# A minibinder against a Thalassolituus CBS domain-containing protein

Target sequence: MRNKSLKAGDLINGEVFVAHEGWTIQRLADFFVSHDISAVPVVADDHKLVGVVSVSDVFRFNSLDINEKEAALSRLYRREYDMKVPEEDLKNWVKDINKSCMVYQIMTPDVITIDVNDDIKVVADTILEKHIHRVFVTRDGNVAGVITAMDLIRFVFHRSAEFCADERECMV

Starting binder, 82 residues: MKFEDYKVERTDDSYVVRVRHGDNEFVARAEIVDGRAVVVVRRNGRVEARVISDEPSDSVSGGQFLYALYVIKRVIERLERR

Predicted complex (target, then binder):
Amino acid sequence: MRNKSLKAGDLINGEVFVAHEGWTIQRLADFFVSHDISAVPVVADDHKLVGVVSVSDVFRFNSLDINEKEAALSRLYRREYDMKVPEEDLKNWVKDINKSCMVYQIMTPDVITIDVNDDIKVVADTILEKHIHRVFVTRDGNVAGVITAMDLIRFVFHRSAEFCADERECMV
Amino acid sequence: MKFEDYKVERTDDSYVVRVRHGDNEFVARAEIVDGRAVVVVRRNGRVEARVISDEPSDSVSGGQFLYALYVIKRVIERLERR
């Protein structure tokens, strides 16, 4: 047997930071800064994965003016619920939107995930095909870890060093 | 997602959202408890979700109403996957 098949679970390590769908955007921003991270999975109260959110999402939200934020909220509820929000309620909801906007409103809800038991080739194929820089790894819908494109690059380099019979070839 | 029927009741300190979808009745209540906004979602009387805001609040905002709708939608979607 040439190589044992590696699973996504074999590449995850360390702690996985998560955000909650009901956090304020300010709490999310503080979380990114204090942990020096740029993207996290988002979970519900039952700890199931519901989305992903990034520093870019926070930046994009903060770059919108109040009218743009109002329009984005209205569009969200029209698309998601086929519901027209009464104008008075919408105005009340946005009047302090920077304090009341929550992670679920700016996150990406369709999360691309890999199961811990998926082959590492599936991880690589997903990253390349979907043009993403990372995938979240799950076990029964719960977040188990994250694999980045850089993690795969490091893995490939370690295995390439094992296969190199001539140091000059590896150094070229 | 289209809700078949819904009603919203608002007071100074609470929202109650009632939604009918299929054979289920959802009731989401958002109110201030111990200085924080709390949203409880029930399906046919059974608690399906309970969320406590991460910041102190003197009043329930429209954001809590929108959150209640989002939670109801997620519960419905999970039920329909079965």
């Amino acid at each position: 047997m040439r190589n044992k098949s590696l699973k996504a679970g074999d590449l995850i390590n360390g702690e996985v930071f998560v955000a909650h769908e009901g956090w304020t955007i300010q709490r999310l921003a503080d979380f990114f800064v204090s942990h020096d991270i740029s993207a996290v999975p988002v979970v519900a109260d039952d700890h199931k994965l519901v989305g992903v959110v990034s520093v870019s999402d926070v930046f994009r939200f903060n770059s919108l003016d109040i009218n743009e934020k109002e329009a984005a909220l209205s569009r969200l509820y029209r698309r998601e619920y086929d519901m027209k929000v009464p104008e008075e309620d919408l105005k009340n909801w946005v009047k302090d939107i920077n304090k009341s906007c929550m992670v679920y409103q700016i996150m990406t809800p369709d999360v691309i995930t890999i199961d811990v038991n998926d082959d590492i080739k599936v991880v690589a194929d997903t990253i390349l095909e979907k043009h993403i820089h990372r995938v979240f790894v799950t076990r029964d819908g719960n977040v188990a870890g994250v694999i980045t494109a850089m993690d795969l690059i490091r893995f490939v380099f370690h295995r390439s060093a094992e296969f190199c019979a001539d140091e000059r070839e590896c150094m070229v | 997602m289209k809700f078949e029927d819904y009603k919203v009741e608002r007071t100074d300190d609470s929202y109650v959202v009632r939604v009918r979808h299929g054979d289920n009745e959802f009731v989401a209540r958002a109110e201030i408890v111990d200085g924080r906004a709390v949203v409880v979602v029930r399906r046919n009387g059974r608690v399906e979700a309970r969320v406590i805001s991460d910041e102190p609040s003197d009043s329930v905002s429209g954001g809590q109403f929108l959150y209640a709708l989002y939670v109801i939608k997620r519960v419905i979607e999970r039920l329909e996957r079965r």

The binder lays its helix across a target surface that includes aromatic Tyr77, Tyr81, Trp93 and Tyr104 and acidic Glu21, Asp46 and Glu80. Its N-terminal loop runs alongside target residues 80 to 83. Every structure and binding outcome here is computed, not measured.

## The helix near target Glu21

Step 1. According to the prediction, the helix swaps Q64A and Y67I make the binder far worse at holding the target. Binder Gln64 only grazes target Met102, but Tyr67 hydrogen-bonds to target Glu21 and lies against Gly22, Met102 and Tyr104. The variant has no reliable placement. Losing the ring is the likelier cause, though the swaps are not separated. The starting design remains the running best.

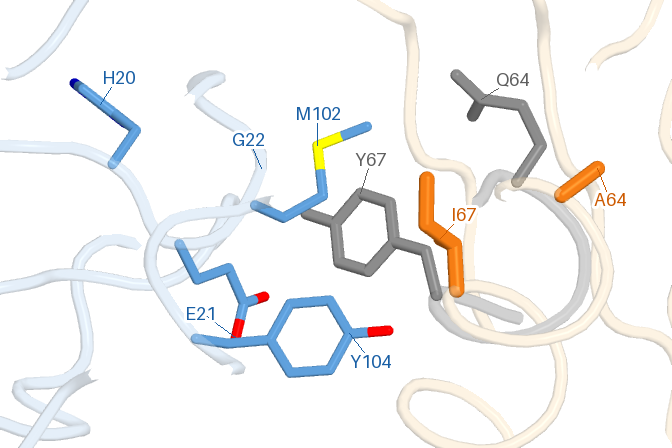
Y67I and Q64A near target Glu21, Met102 and Tyr104, with old side chains gray, new ones orange and target residues blue. Only one of the repeated predictions is pictured each time, with dashes for its possible hydrogen bonds; a bond that most other predictions lack is treated as absent in the text.

Step 2. With R74L, in the same helix, predicted binding worsens sharply. Binder Arg74 forms a salt bridge with target Glu21 and rests on Val50. Leucine cannot pair with a carboxylate, which plausibly explains why no convincing complex emerges. Arg74 stays.

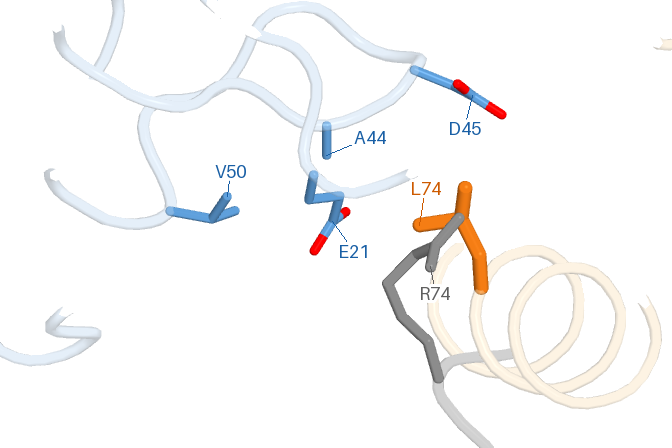
R74L beside target Glu21 and Val50.

## The aromatic patch and its charged rim

Step 3. Calculations indicate that the helix swaps L66Y and L69F are roughly neutral toward complex formation. Like the leucine, binder Tyr66 packs against target Tyr77 and Trp93, and it adds Met83, Val85 and a hydrogen bond to Asp89. However, its backbone bonds to target Tyr77 and Tyr104 disappear, and binder Phe69 keeps Met83 but leaves Tyr77. Gains and losses may cancel, and the pair is set aside.

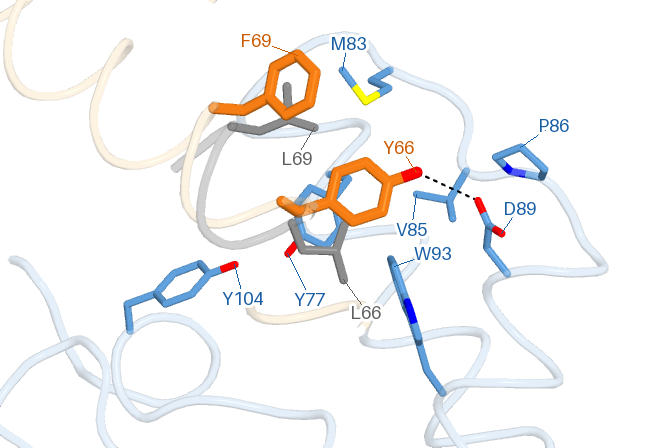
L66Y and L69F among target Tyr77, Met83, Asp89 and Trp93.

Step 4. D54E, in a loop, and K73L, in the helix, are predicted to leave the binder much worse at holding the target. Binder Asp54 pairs with target Arg27, while Lys73 pairs with target Glu80 and leans on Tyr81. One swap lengthens an acid and the other removes a charge. No trustworthy pose results, the blame cannot be divided, and both are dropped.

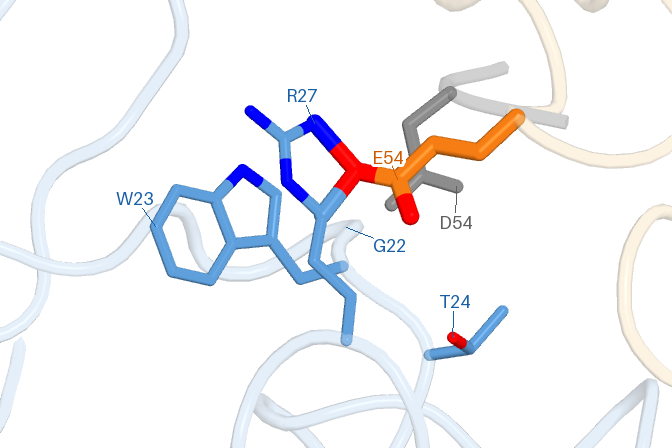
D54E near target Thr24 and Arg27.

Step 5. For the helix swaps G62T and L69F, modelled binding improves. Binder Gly62 hardly reaches target Trp93, whereas threonine packs against Asp89, Asn92 and Trp93. Binder Phe69 again rests on target Met83 without the leucine's Tyr77 contact. Threonine may fill space that glycine leaves empty, but neither swap is tested alone. Both enter the running best.

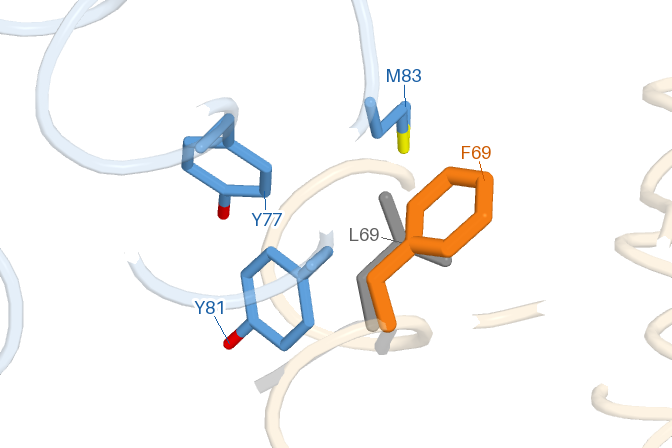
L69F beside target Tyr77, Tyr81 and Met83.

Step 6. Calculations indicate that F65V and R78E, both in the helix, disfavor complex formation. Binder Phe65 touches target Asp89, while the smaller valine makes no lasting contact. Binder Glu78 finds a salt bridge with target Lys48, but sets a negative charge beside Asp46, the arginine's former partner. Lost packing or repulsion could be responsible, and neither swap is kept.

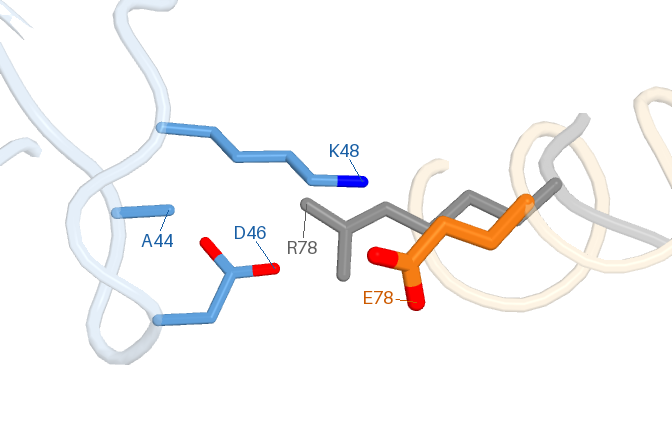
R78E near target Asp46 and Lys48.

Step 7. According to the prediction, the helix swap K73G makes the binder worse at holding the target. Glycine gives up the salt bridge to target Glu80 and only brushes Tyr81. Binder Met1 picks up contact with that ring, apparently too little compensation in this design. Lys73 is retained.

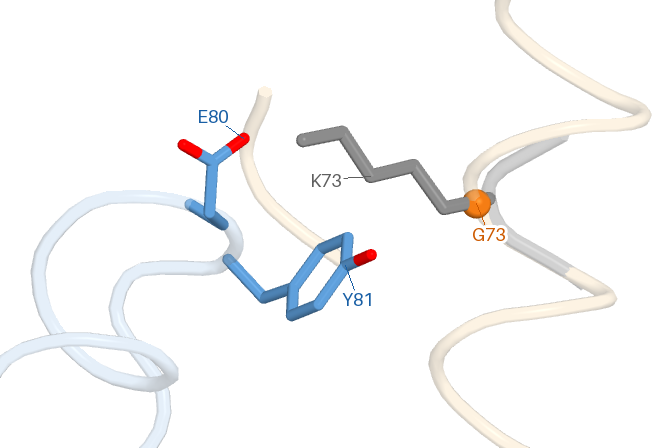
K73G beside target Glu80 and Tyr81.

## Helix positions 66 to 73

Step 8. With L66Y and Y70H, predicted binding improves. Binder Tyr66 spreads over target Tyr77, Met83, Val85 and Trp93 and hydrogen-bonds to Asp89, though the leucine's contacts with Leu73 and Tyr104 go. Binder His70 keeps the tyrosine's hydrogen bond to target Glu21 and adds one to Tyr81, so a compact ring with two nitrogens seems to suit this polar spot. Binder Tyr67 meanwhile loses its hold on target Glu21. The swaps share the credit and join the running best.

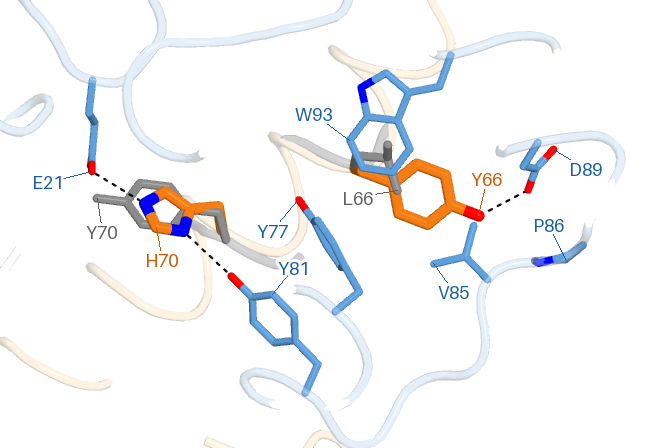
L66Y and Y70H among target Glu21, Tyr77, Tyr81, Asp89 and Trp93.

Step 9. Calculations indicate that Y66N favors complex formation. Binder Asn66 surrenders the tyrosine's broad packing and its bond to target Asp89, but hydrogen-bonds to Tyr77 through its side chain and regains the backbone bond to Tyr104. Binder Glu55 also settles against target Arg27. A smaller residue may let the helix seat better. Asn66 is carried forward.

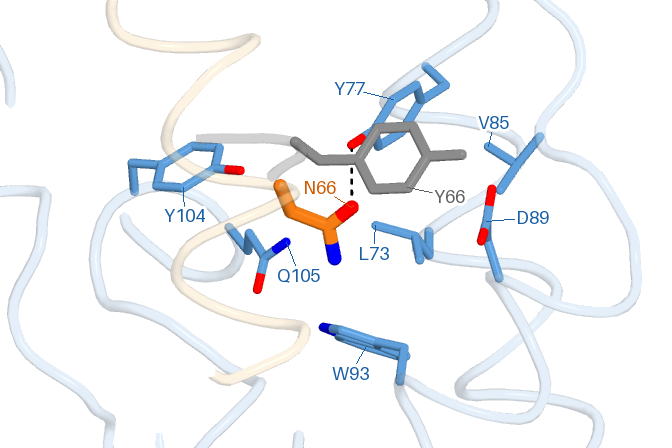
Y66N amid target Tyr77, Asp89, Trp93 and Tyr104.

Step 10. Y67E is predicted to make the binder far worse at holding the target. Binder Tyr67 covers target Glu21, Gly22, Met102 and Tyr104, while glutamate keeps only Met102. It also brings an acid near target Glu21. Together with step 1, this suggests that the position needs its broad ring, and Tyr67 stays.

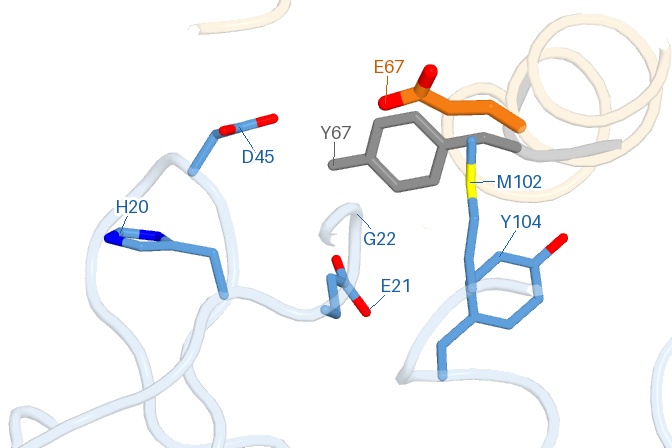
Y67E near target Glu21, Gly22, Met102 and Tyr104.

Step 11. K73G is tried on the current running best, and modelled binding improves. As in step 7, the salt bridge to target Glu80 goes and binder Met1 meets Tyr81. This time binder Tyr6 also hydrogen-bonds to target Asp89 and packs against Trp93, while binder Arg10 loses its salt bridge to Asp89. The local contacts do not explain the reversal, which presumably depends on the intervening changes at binder positions 66 and 70. Gly73 is adopted.

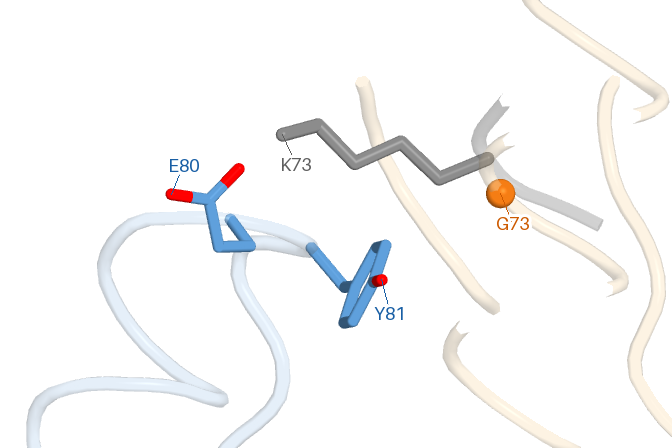
K73G next to target Glu80 and Tyr81.

## The binder's N-terminal loop

Step 12. Calculations indicate that the loop swaps K2R and Y6K disfavor complex formation. Binder Lys2 rests on target Asp82, which Arg2 scarcely touches. Binder Lys6 keeps target Met83 but loses the tyrosine's contacts with Trp93 and Asp89. Binder Phe3 also loses its backbone bond to target Tyr81, so the whole loop may loosen. Both swaps are discarded.

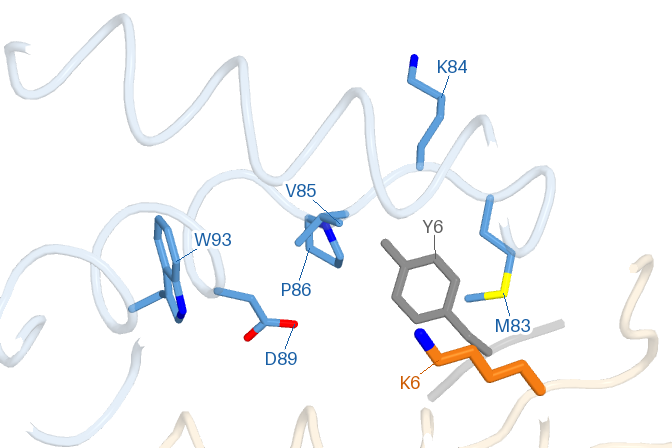
Y6K near target Met83, Asp89 and Trp93.

Step 13. According to the prediction, K2R alone makes the binder worse at holding the target. Arginine turns the lysine's packing against target Asp82 into a salt bridge, so the contacts do not account for the decline. It does mean that step 12 cannot be blamed on Y6K alone. Lys2 remains.

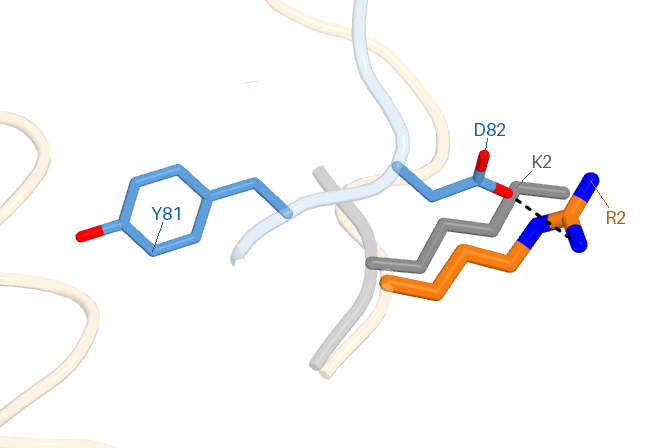
K2R beside target Tyr81 and Asp82.

## The helix face at target Tyr77 and Tyr104

Step 14. With N66I, predicted binding holds about level. Binder Asn66 hydrogen-bonds to target Tyr77, Tyr104 and the Trp93 backbone. Isoleucine packs against Tyr77 and Trp93, with a backbone bond to Tyr77. Nonpolar packing apparently substitutes for polar contacts here, and the running best keeps Asn66.

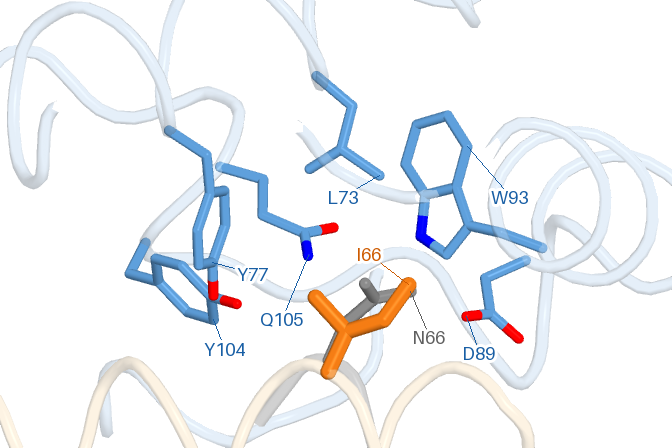
N66I among target Tyr77, Trp93 and Tyr104.

Step 15. Calculations indicate that S61Q, in the loop before the helix, and H70Q strongly disfavor complex formation. Binder Ser61 merely skims target Asp96 and Ser100, whereas His70 bonds to target Glu21 and Tyr81 and lies against Tyr104. The variant cannot be placed with confidence. A flexible glutamine may fail to replace the ring, though crowding at position 61 is also possible. Neither swap is kept.

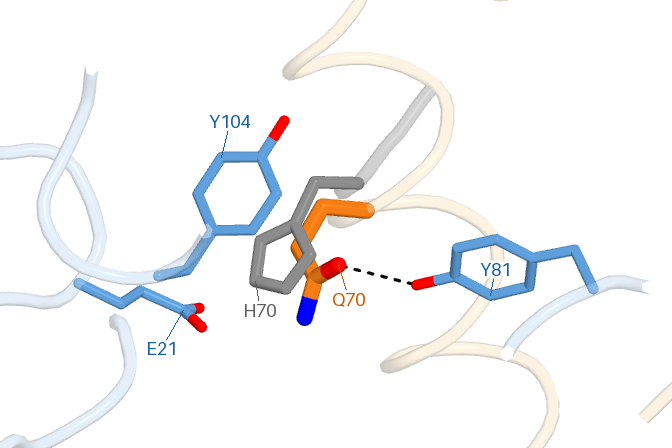
H70Q near target Glu21, Tyr81 and Tyr104.

## The whole interface

The best design comes from step 11 and carries G62T, L66N, L69F, Y70H and K73G. It is predicted to bind far better than the start, with a confidently modelled interface.

Final binder: MKFEDYKVERTDDSYVVRVRHGDNEFVARAEIVDGRAVVVVRRNGRVEARVISDEPSDSVSTGQFNYAFHVIGRVIERLERR

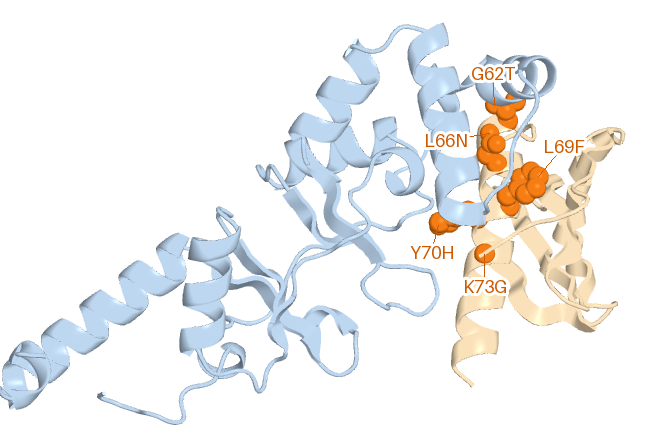
The final complex, with the target pale blue, the binder pale orange and side chains that differ from the start as orange spheres.

## What this target wants

The predictions favor a binder helix that surrounds target Glu21 and Tyr104 with an aromatic Tyr67, a hydrogen-bonding ring such as His70, and a positive Arg74. Single swaps support positions 67 and 74 most directly.

Toward target Tyr77 and Trp93, they favor a modest side chain at binder position 66, where asparagine beats tyrosine and isoleucine does about as well. Binder Thr62, Phe65, Phe69 and Tyr6 complete the packing around target Trp93, while Asp54 and Arg78 meet opposite charges at the rim, although none of these is tested alone.

The predictions argue against removing the ring at binder position 67 or the charge at 74, and probably against placing acids beside target Glu21 or Asp46. They also warn against assuming that salt bridges always help: binder Arg2 gains one and fares worse, while Gly73 gives one up and is favored only in the later helix.